A cysteine in a loop marks this site on a bacterial DUF4170 domain-containing protein, along with several arginines and aromatic side chains. The design that faces it is a 93-residue minibinder.

Target sequence: MTERFWIVGGEYVDTRFEQLIEQTRQVLGPFSCYQQARKTWRELAEATRSNCTARFSIAREPLAAVSQ

Starting binder: NNFDFEFEDEFTKFKDKVLQKVERILKKRGVSEEEQKRILNLLNFILFEYLDQESVSLSAFVKFYKKRGKKLKKKFSLSDEEIKLAYSLLKEQ

This is the structural model for those sequences.
């Protein structure tokens, strides 16, 4: 079994990035490797560069997670 | 799905430091939330342009901002005074 990567994020209330505006939430993936996830993450970050409250992060899904 | 880990790089950490510094000072000075947002949007945009070209250095970014900020004034609906204010806040310790 292999790890999976996801991109999660959206627009936050402010630049403290503590409270996501739920209707803007985006989840992309799964990606089979980190480099693919990072490439897509970079494209999203650049596409939203005029919005200082937009943020996206790469999340790693644990290997062999039964709950999945 | 539940996620166990998030990954952040040095670019994101540097950007957060710059934006949070400026935001903190703008709030202290009583700048309106709308004006704060426009200034921070400009800085975020220039930070992305900067990090394609240079290392993560505040002093180098301040020099880059000086060249670029005024040219983006209209895009972010800012005055000359606001461009100068952002510059001075970037230099403030």
């Amino acid at each position: 079994m292999t790890e999976r990567f996801w991109i999660v994020g959206g627009e936050y209330v402010d630049t403290r990035f503590e409270q996501l505006i739920e209707q803007t939430r985006q989840v992309l993936g799964p990606f089979s490797c980190y480099q693919q996830a990072r490439k897509t993450w970079r494209e999203l970050a650049e596409a939203t560069r005029s919005n200082c409250t937009a943020r996206f992060s790469i999340a790693r899904e644990p290997l062999a997670a039964v709950s999945q | 799905n539940n996620f166990d880990f998030e990954f952040e790089d040095e670019f994101t950490k540097f950007k957060d430091k710059v934006l949070q510094k400026v935001e903190r000072i703008l709030k202290k000075r009583g700048v309106s939330e709308e004006e704060q947002k426009r200034i921070l949007n400009l800085l975020n945009f220039i930070l992305f342009e900067y990090l394609d070209q240079e290392s993560v250095s505040l002093s180098a970014f301040v020099k880059f901002y000086k060249k670029r900020g005024k040219k983006l004034k209209k895009k972010f609906s800012l005055s000359d005074e606001e461009i100068k204010l952002a510059y001075s806040l970037l230099k403030e310790q």

All structures and binding outcomes here are computed predictions, not measurements. Each mutant alters the incumbent, the best binder so far, and is compared with it. Mutations carry forward only when a mutant becomes the incumbent.

## Mutant 1

Problem: Would F5S with N44D make the binder better?

Solution: Probably not; it looks far worse, and no reliable bound arrangement emerges. The binder's loop residue Phe5 only grazes the target, whereas Asn44 in helix 2 hydrogen-bonds to the target's Arg49 backbone. Aspartate's side chain cannot donate a hydrogen bond, a plausible cause, though neither mutation is tested alone.

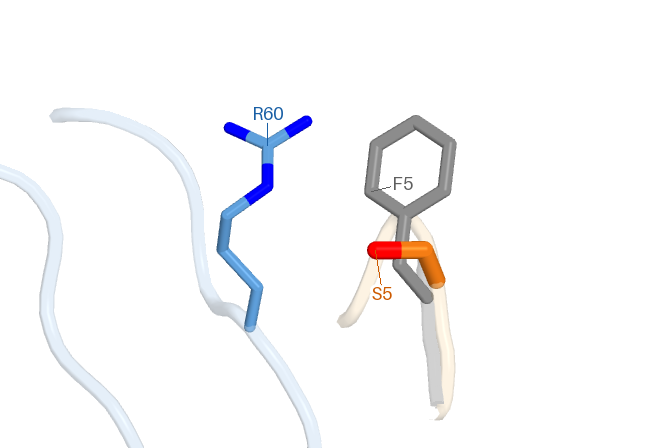
F5S near target Arg60, with the old side chain gray, the new one orange and target residues blue. In every panel, a dashed line is a polar contact in that particular model; a bond that most other predictions lack is treated as absent in the text.

## Mutant 2

Problem: Following K15R, how does the binder compare with the incumbent?

Solution: It is predicted to bind better and becomes the incumbent. In binder helix 1, Lys15 has no lasting contact, but arginine hydrogen-bonds to the target's Ala54 backbone. Its broad guanidinium group offers several donors, apparently outweighing the nearby positive charge of target Arg55.

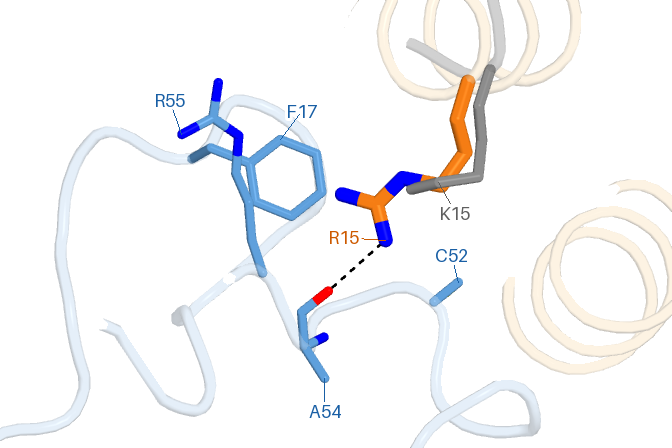
K15R with target Phe17, Cys52, Ala54 and Arg55.

## Mutant 3

Problem: Which direction does affinity move with F7L and D52E?

Solution: Nowhere; predicted affinity stays about level. Binder loop position 7 trades the target's Phe5 and Tyr34 for Ile58 and Arg60. In helix 2, the longer acid moves its salt bridge from target Arg42 to Arg49 and approaches the like-charged Glu46. The exchanges seem to cancel.

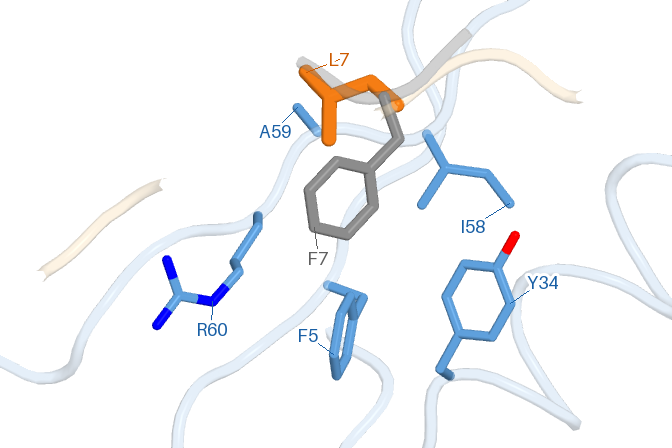
F7L with target Phe5, Tyr34, Ile58 and Arg60.

## Mutant 4

Problem: Is the K37R mutant a poorer binder than the incumbent?

Solution: No, it is predicted to be equivalent. Lys37 in binder helix 2 rests against target Cys52 and Thr53, which arginine only brushes. New packing elsewhere along that helix may compensate.

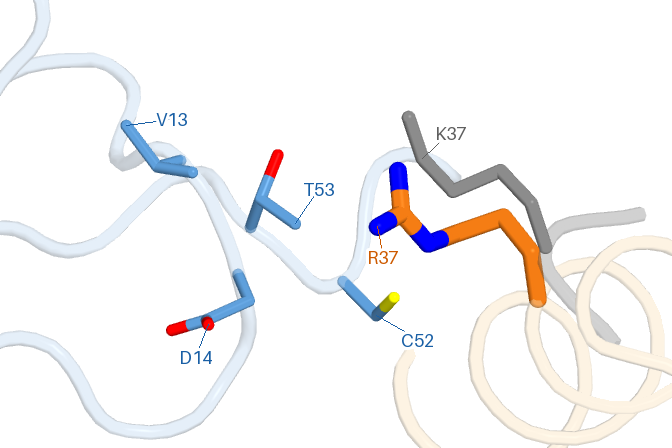
K37R with target Val13, Asp14, Cys52 and Thr53.

## Mutant 5

Problem: Is the effect of N41Y with N44W on affinity enhancing, neutral or detrimental?

Solution: Strongly detrimental in the prediction, which cannot place the binder with confidence. Both asparagines of binder helix 2 hydrogen-bond to the target's loop backbone, at Cys52 and Arg49 respectively. Large aromatic rings probably sacrifice those bonds and crowd the loop.

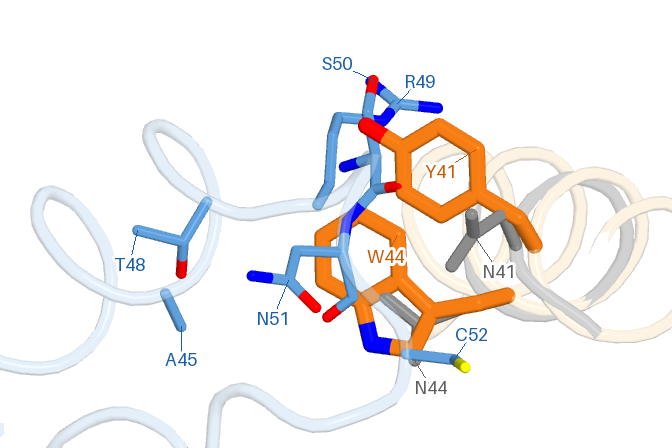
N41Y and N44W laid onto the incumbent's pose, with target Arg49, Ser50, Asn51 and Cys52.

## Mutant 6

Problem: Could you help me check whether the E49L version binds better than the incumbent?

Solution: They are predicted to be on par. Glu49 in binder helix 2 forms a salt bridge with target Arg49, which leucine hardly reaches. That bridge appears dispensable.

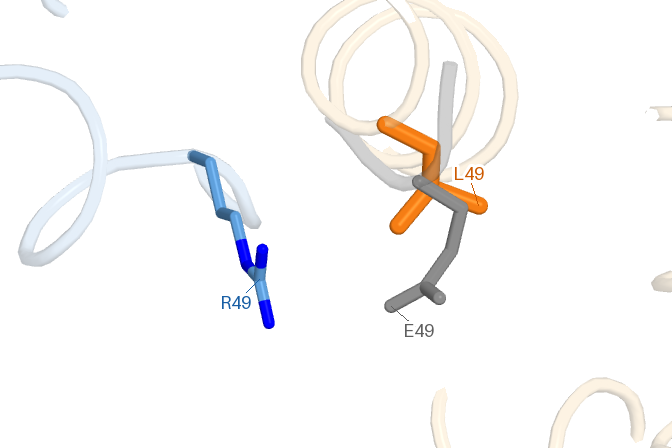
E49L with target Arg49.

## Mutant 7

Problem: Would E23N with N41I make the binder better?

Solution: Probably not; it looks much worse, with no dependable pose. Glu23 in binder helix 1 hydrogen-bonds to target Thr15, and the shorter asparagine may not reach. Isoleucine cannot reproduce the bond from binder Asn41 to the target backbone. Either mutation could be responsible.

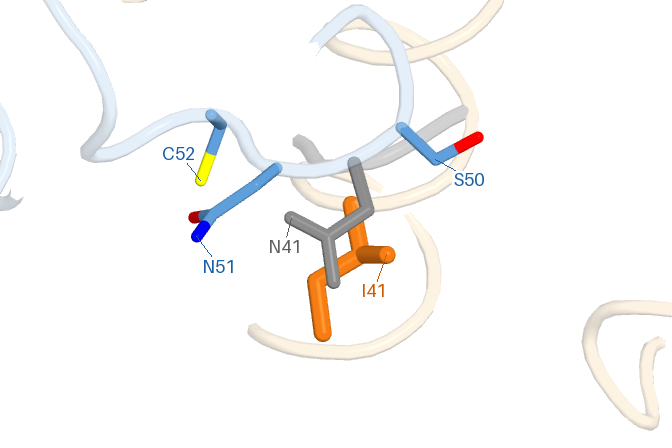
N41I laid onto the incumbent's pose, with target Ser50, Asn51 and Cys52.

## Mutant 8

Problem: Following N41L alone, how does the binder compare with the incumbent?

Solution: It is predicted to bind far worse, and its placement is again uncertain. Leucine is close to asparagine in size but has no amide. This suggests that the hydrogen bond to the target's Cys52 backbone matters more than simply filling the space.

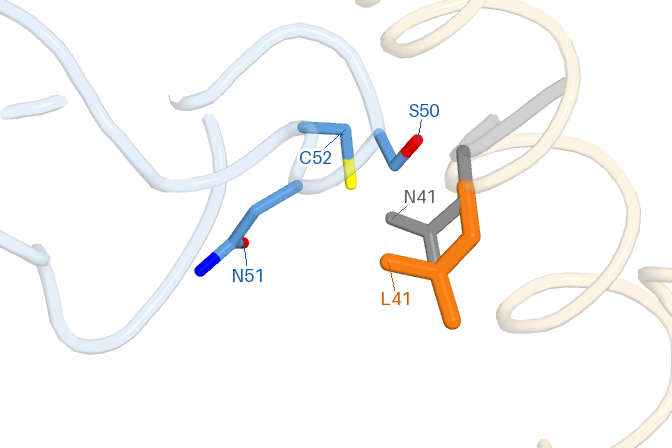
N41L laid onto the incumbent's pose, with target Ser50, Asn51 and Cys52.

## Mutant 9

Problem: Which way does affinity move with D9E and T12V?

Solution: Upward, by prediction, and both helix 1 mutations carry forward. Valine replaces threonine's hydroxyl with a methyl and settles against target Trp41 and Arg55, previously only grazed. Binder position 9 loses its salt bridge to target Arg38. Better nonpolar packing may outweigh that loss, but the two effects are not separated.

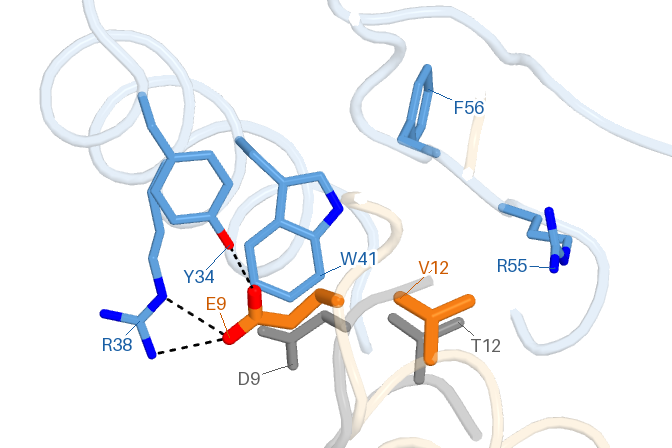
T12V and D9E with target Arg38, Trp41 and Arg55.

## Mutant 10

Problem: Is the mutant with F5I and F7W a poorer binder than the incumbent?

Solution: Yes, it is predicted to be much poorer. In the binder's loop, Ile5 gains contact with target Tyr34, while Trp7 loses phenylalanine's light touch there. Binder Arg15 and Leu51 also lose packing against target Phe17 and Arg42. These modest changes do not fully explain so large a drop.

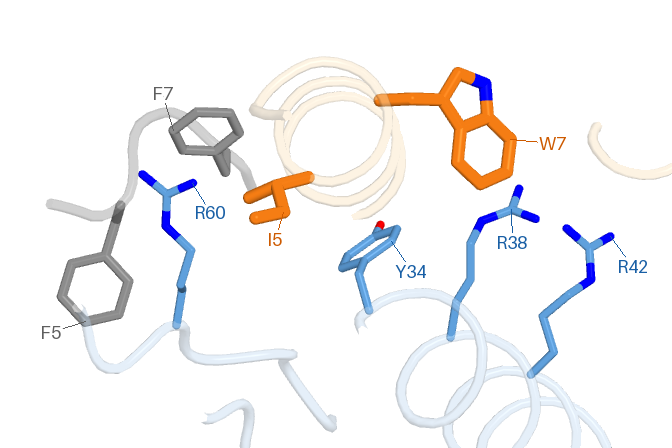
F5I and F7W with target Tyr34, Arg38, Arg42 and Arg60, the old binder laid onto the new pose.

## Mutant 11

Problem: Are D16G and F45W together enhancing, neutral or detrimental?

Solution: Detrimental to predicted affinity. Glycine removes the salt bridge from binder Asp16 to target Arg55, loses most contact with target Phe17, and may loosen helix 1. In helix 2, tryptophan adds contact with target Ser50, but the backbone hydrogen bond to target Arg49 disappears. Either mutation could contribute.

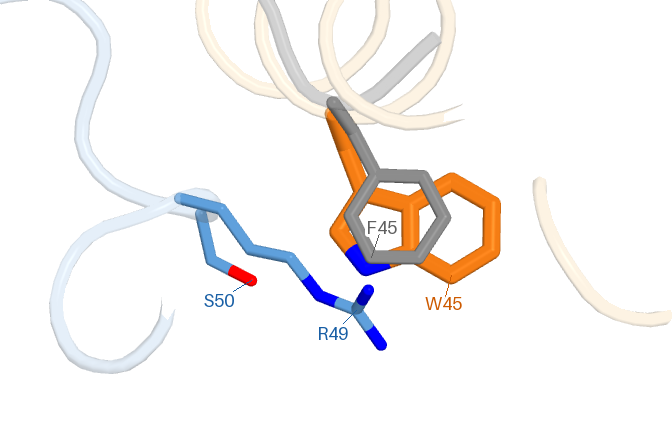
F45W with target Arg49 and Ser50.

## Mutant 12

Problem: Could you check whether the version with F45Y and F48V beats the incumbent?

Solution: Yes, it is predicted to bind better and takes over. In binder helix 2, Tyr45 keeps the backbone bond to target Arg49, adds a second hydrogen bond there and touches Ser50. The smaller Val48 stays against target Arg49 and trades Ala45 for Glu46. The binder's opening loop also gains contacts, so the credit cannot be assigned.

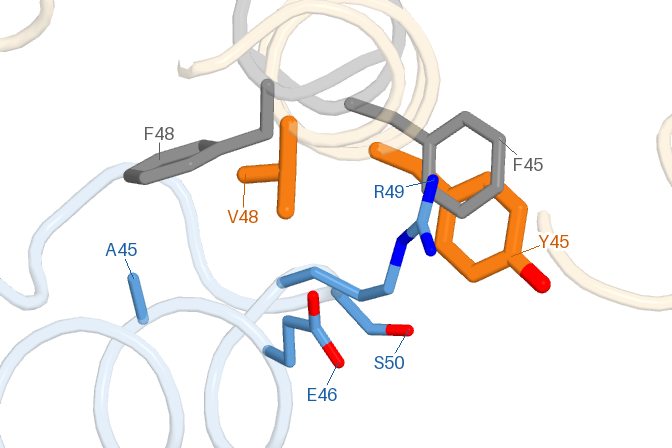
F45Y and F48V with target Ala45, Glu46, Arg49 and Ser50.

## Mutant 13

Problem: Would E6D with L19P improve the binder?

Solution: Probably not; it looks far worse, and the pose shifts. The shorter acid in the binder's loop loses contact with target Ala59, and neighbouring contacts go too. Binder Leu19 only skims the target, so any harm from proline may come from distorting helix 1.

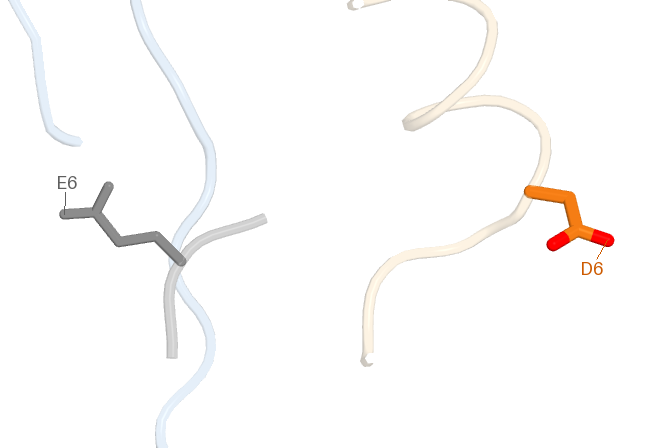
E6D, with the old binder laid onto the new pose and no target residue close enough to draw.

## Mutant 14

Problem: Following F7S, how does binding compare with the incumbent's?

Solution: It is predicted to be better, and this mutant becomes the incumbent. Serine gives up the ring's packing against target Phe5, Tyr34 and Ile58, and a backbone bond to Ile58 goes too. However, binder Phe5 and Glu8 gain hydrogen bonds to target Arg38 and Tyr34, respectively. A small polar residue may let the loop settle more favorably.

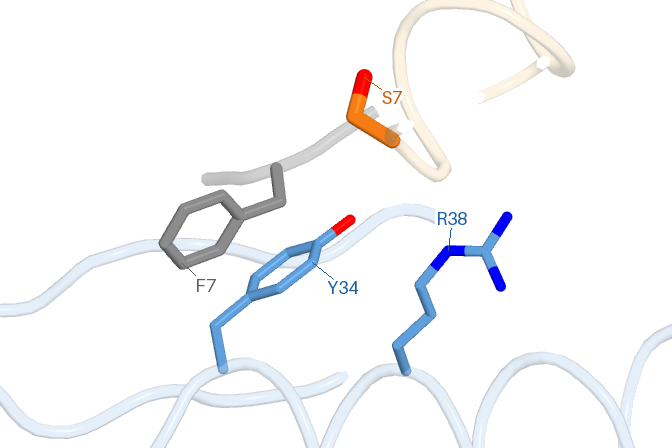
F7S with target Tyr34 and Arg38, the old binder laid onto the new pose.

## Mutant 15

Problem: Which direction does affinity move with R15L?

Solution: Sharply downward in the prediction. Binder Arg15 lies against target Phe17 and hydrogen-bonds to the backbone at Cys52 and Ala54. Leucine merely rests against target Arg55. Losing the donors apparently costs much more than removing the like charge saves.

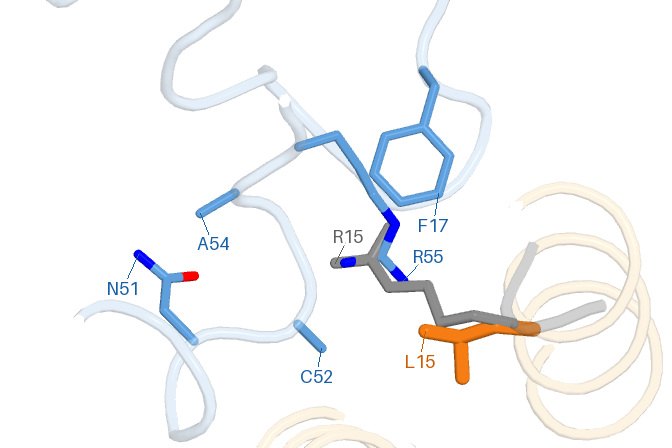
R15L with target Phe17, Cys52, Ala54 and Arg55.

## Mutant 16

Problem: Is the E6K mutant a poorer binder than the incumbent?

Solution: No, its modelled binding is equivalent. Either side chain at this binder loop position only grazes target Arg38, probably too lightly for the charge reversal to matter.

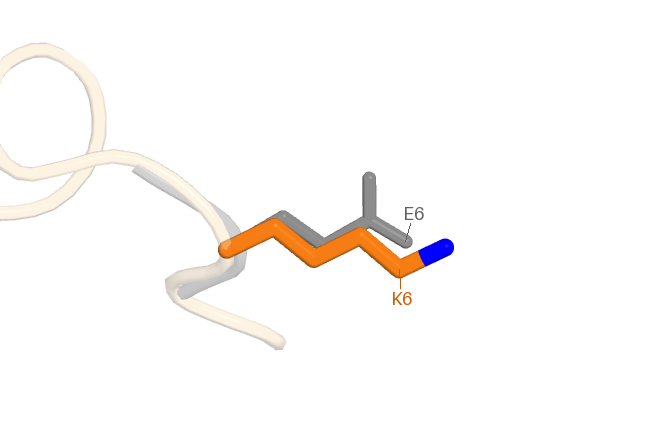
E6K, with no target residue close enough to draw.

## Mutant 17

Problem: How should E23P with V48L be classified: enhancing, neutral or detrimental?

Solution: Neutral for predicted affinity. Proline in binder helix 1 forfeits the hydrogen bond to target Thr15. In helix 2, the longer leucine keeps the target's Ala45 and Arg49 and also reaches Arg42 and Glu46. Gains and losses may balance.

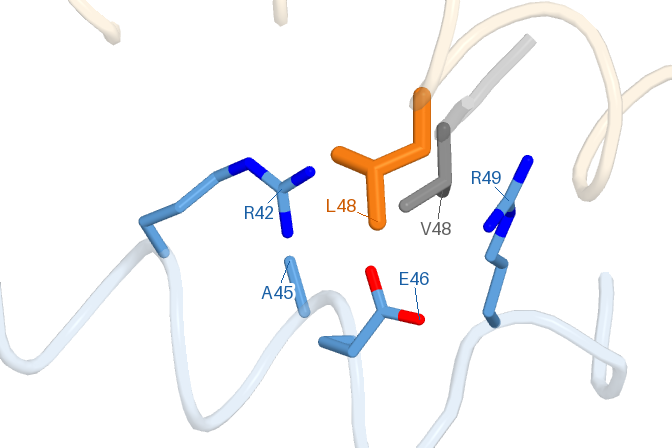
V48L with target Arg42, Ala45, Glu46 and Arg49.

## Mutant 18

Problem: I would welcome a check: does the version with E49K and L51E bind better than the incumbent?

Solution: No, they are predicted to be on par. In binder helix 2, Lys49 pairs with target Glu46 but faces the like charge of Arg49, glutamate's former partner. Binder Glu51 keeps leucine's contact with target Trp41 and bridges to Arg38 and Arg42. Stripping water from these charges, and hydrogen bonds lost at binder Arg15 and Tyr45, may offset the gain.

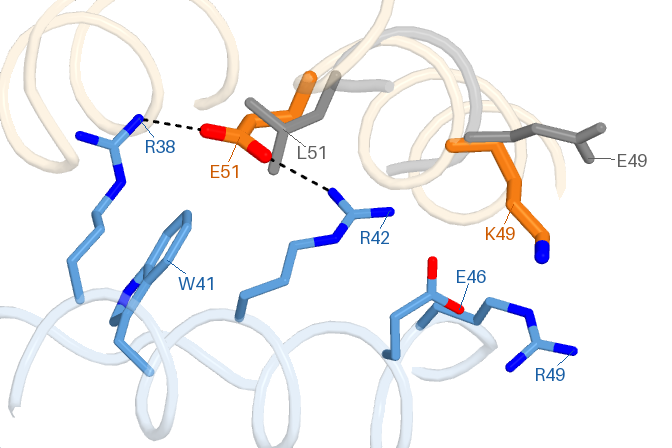
L51E and E49K with target Arg38, Trp41, Arg42, Glu46 and Arg49.

## Mutant 19

Problem: Would E8I with Y45R make the binder better?

Solution: Probably not; it looks worse. Isoleucine in binder helix 1 still touches target Trp41 and Ile58, but the hydrogen bonds to Tyr34 and the Ile58 backbone vanish. Binder Arg45 keeps only one of two hydrogen bonds to target Arg49. Lost polar contacts at either position could explain the decline.

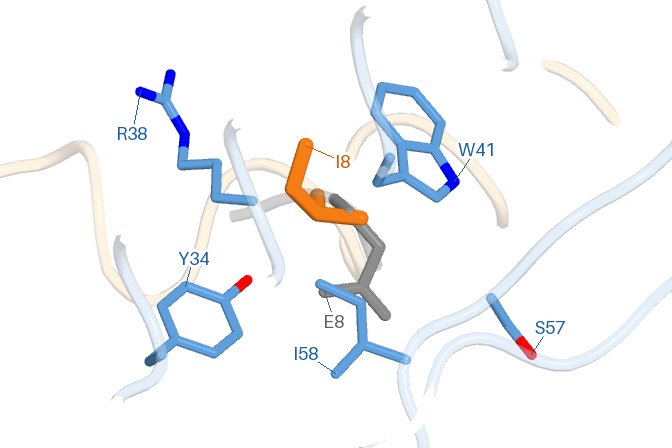
E8I with target Tyr34, Arg38, Trp41 and Ile58.

## The resulting binder

The best design is mutant 14, which carries F7S, D9E, T12V, K15R, F45Y and F48V. It is predicted to bind far better than the start, with a confidently modelled interface.

Final binder: NNFDFESEEEFVKFRDKVLQKVERILKKRGVSEEEQKRILNLLNYILVEYLDQESVSLSAFVKFYKKRGKKLKKKFSLSDEEIKLAYSLLKEQ

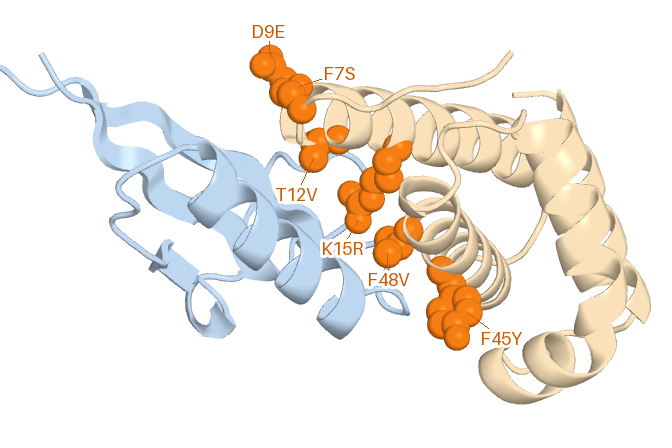
The final complex, with the target pale blue, the binder pale orange and side chains that differ from the start as orange spheres.

## What this target wants

The predictions favor hydrogen bonds to the target's backbone from Arg49 to Ala54. The clearest needs are arginine at binder position 15 and asparagine at 41, since leucine alone at either is very costly. Binder Asn44 and Tyr45 hold the same stretch, though their evidence comes from paired mutations.

Around this core, the favored binder has a small polar residue at 7, glutamate at 8 bonding to target Tyr34 and Ile58, valine at 12 and aspartate at 16 against target Arg55, and an aliphatic side chain at 48.

The predictions argue against hydrophobic replacements for the backbone-binding side chains. Less certainly, they disfavor tryptophan at binder position 7, glycine at 16 and proline at 19. Binder positions 6, 37 and 49 tolerate the single mutations tried, and extra salt bridges to the target's arginines need not improve predicted binding.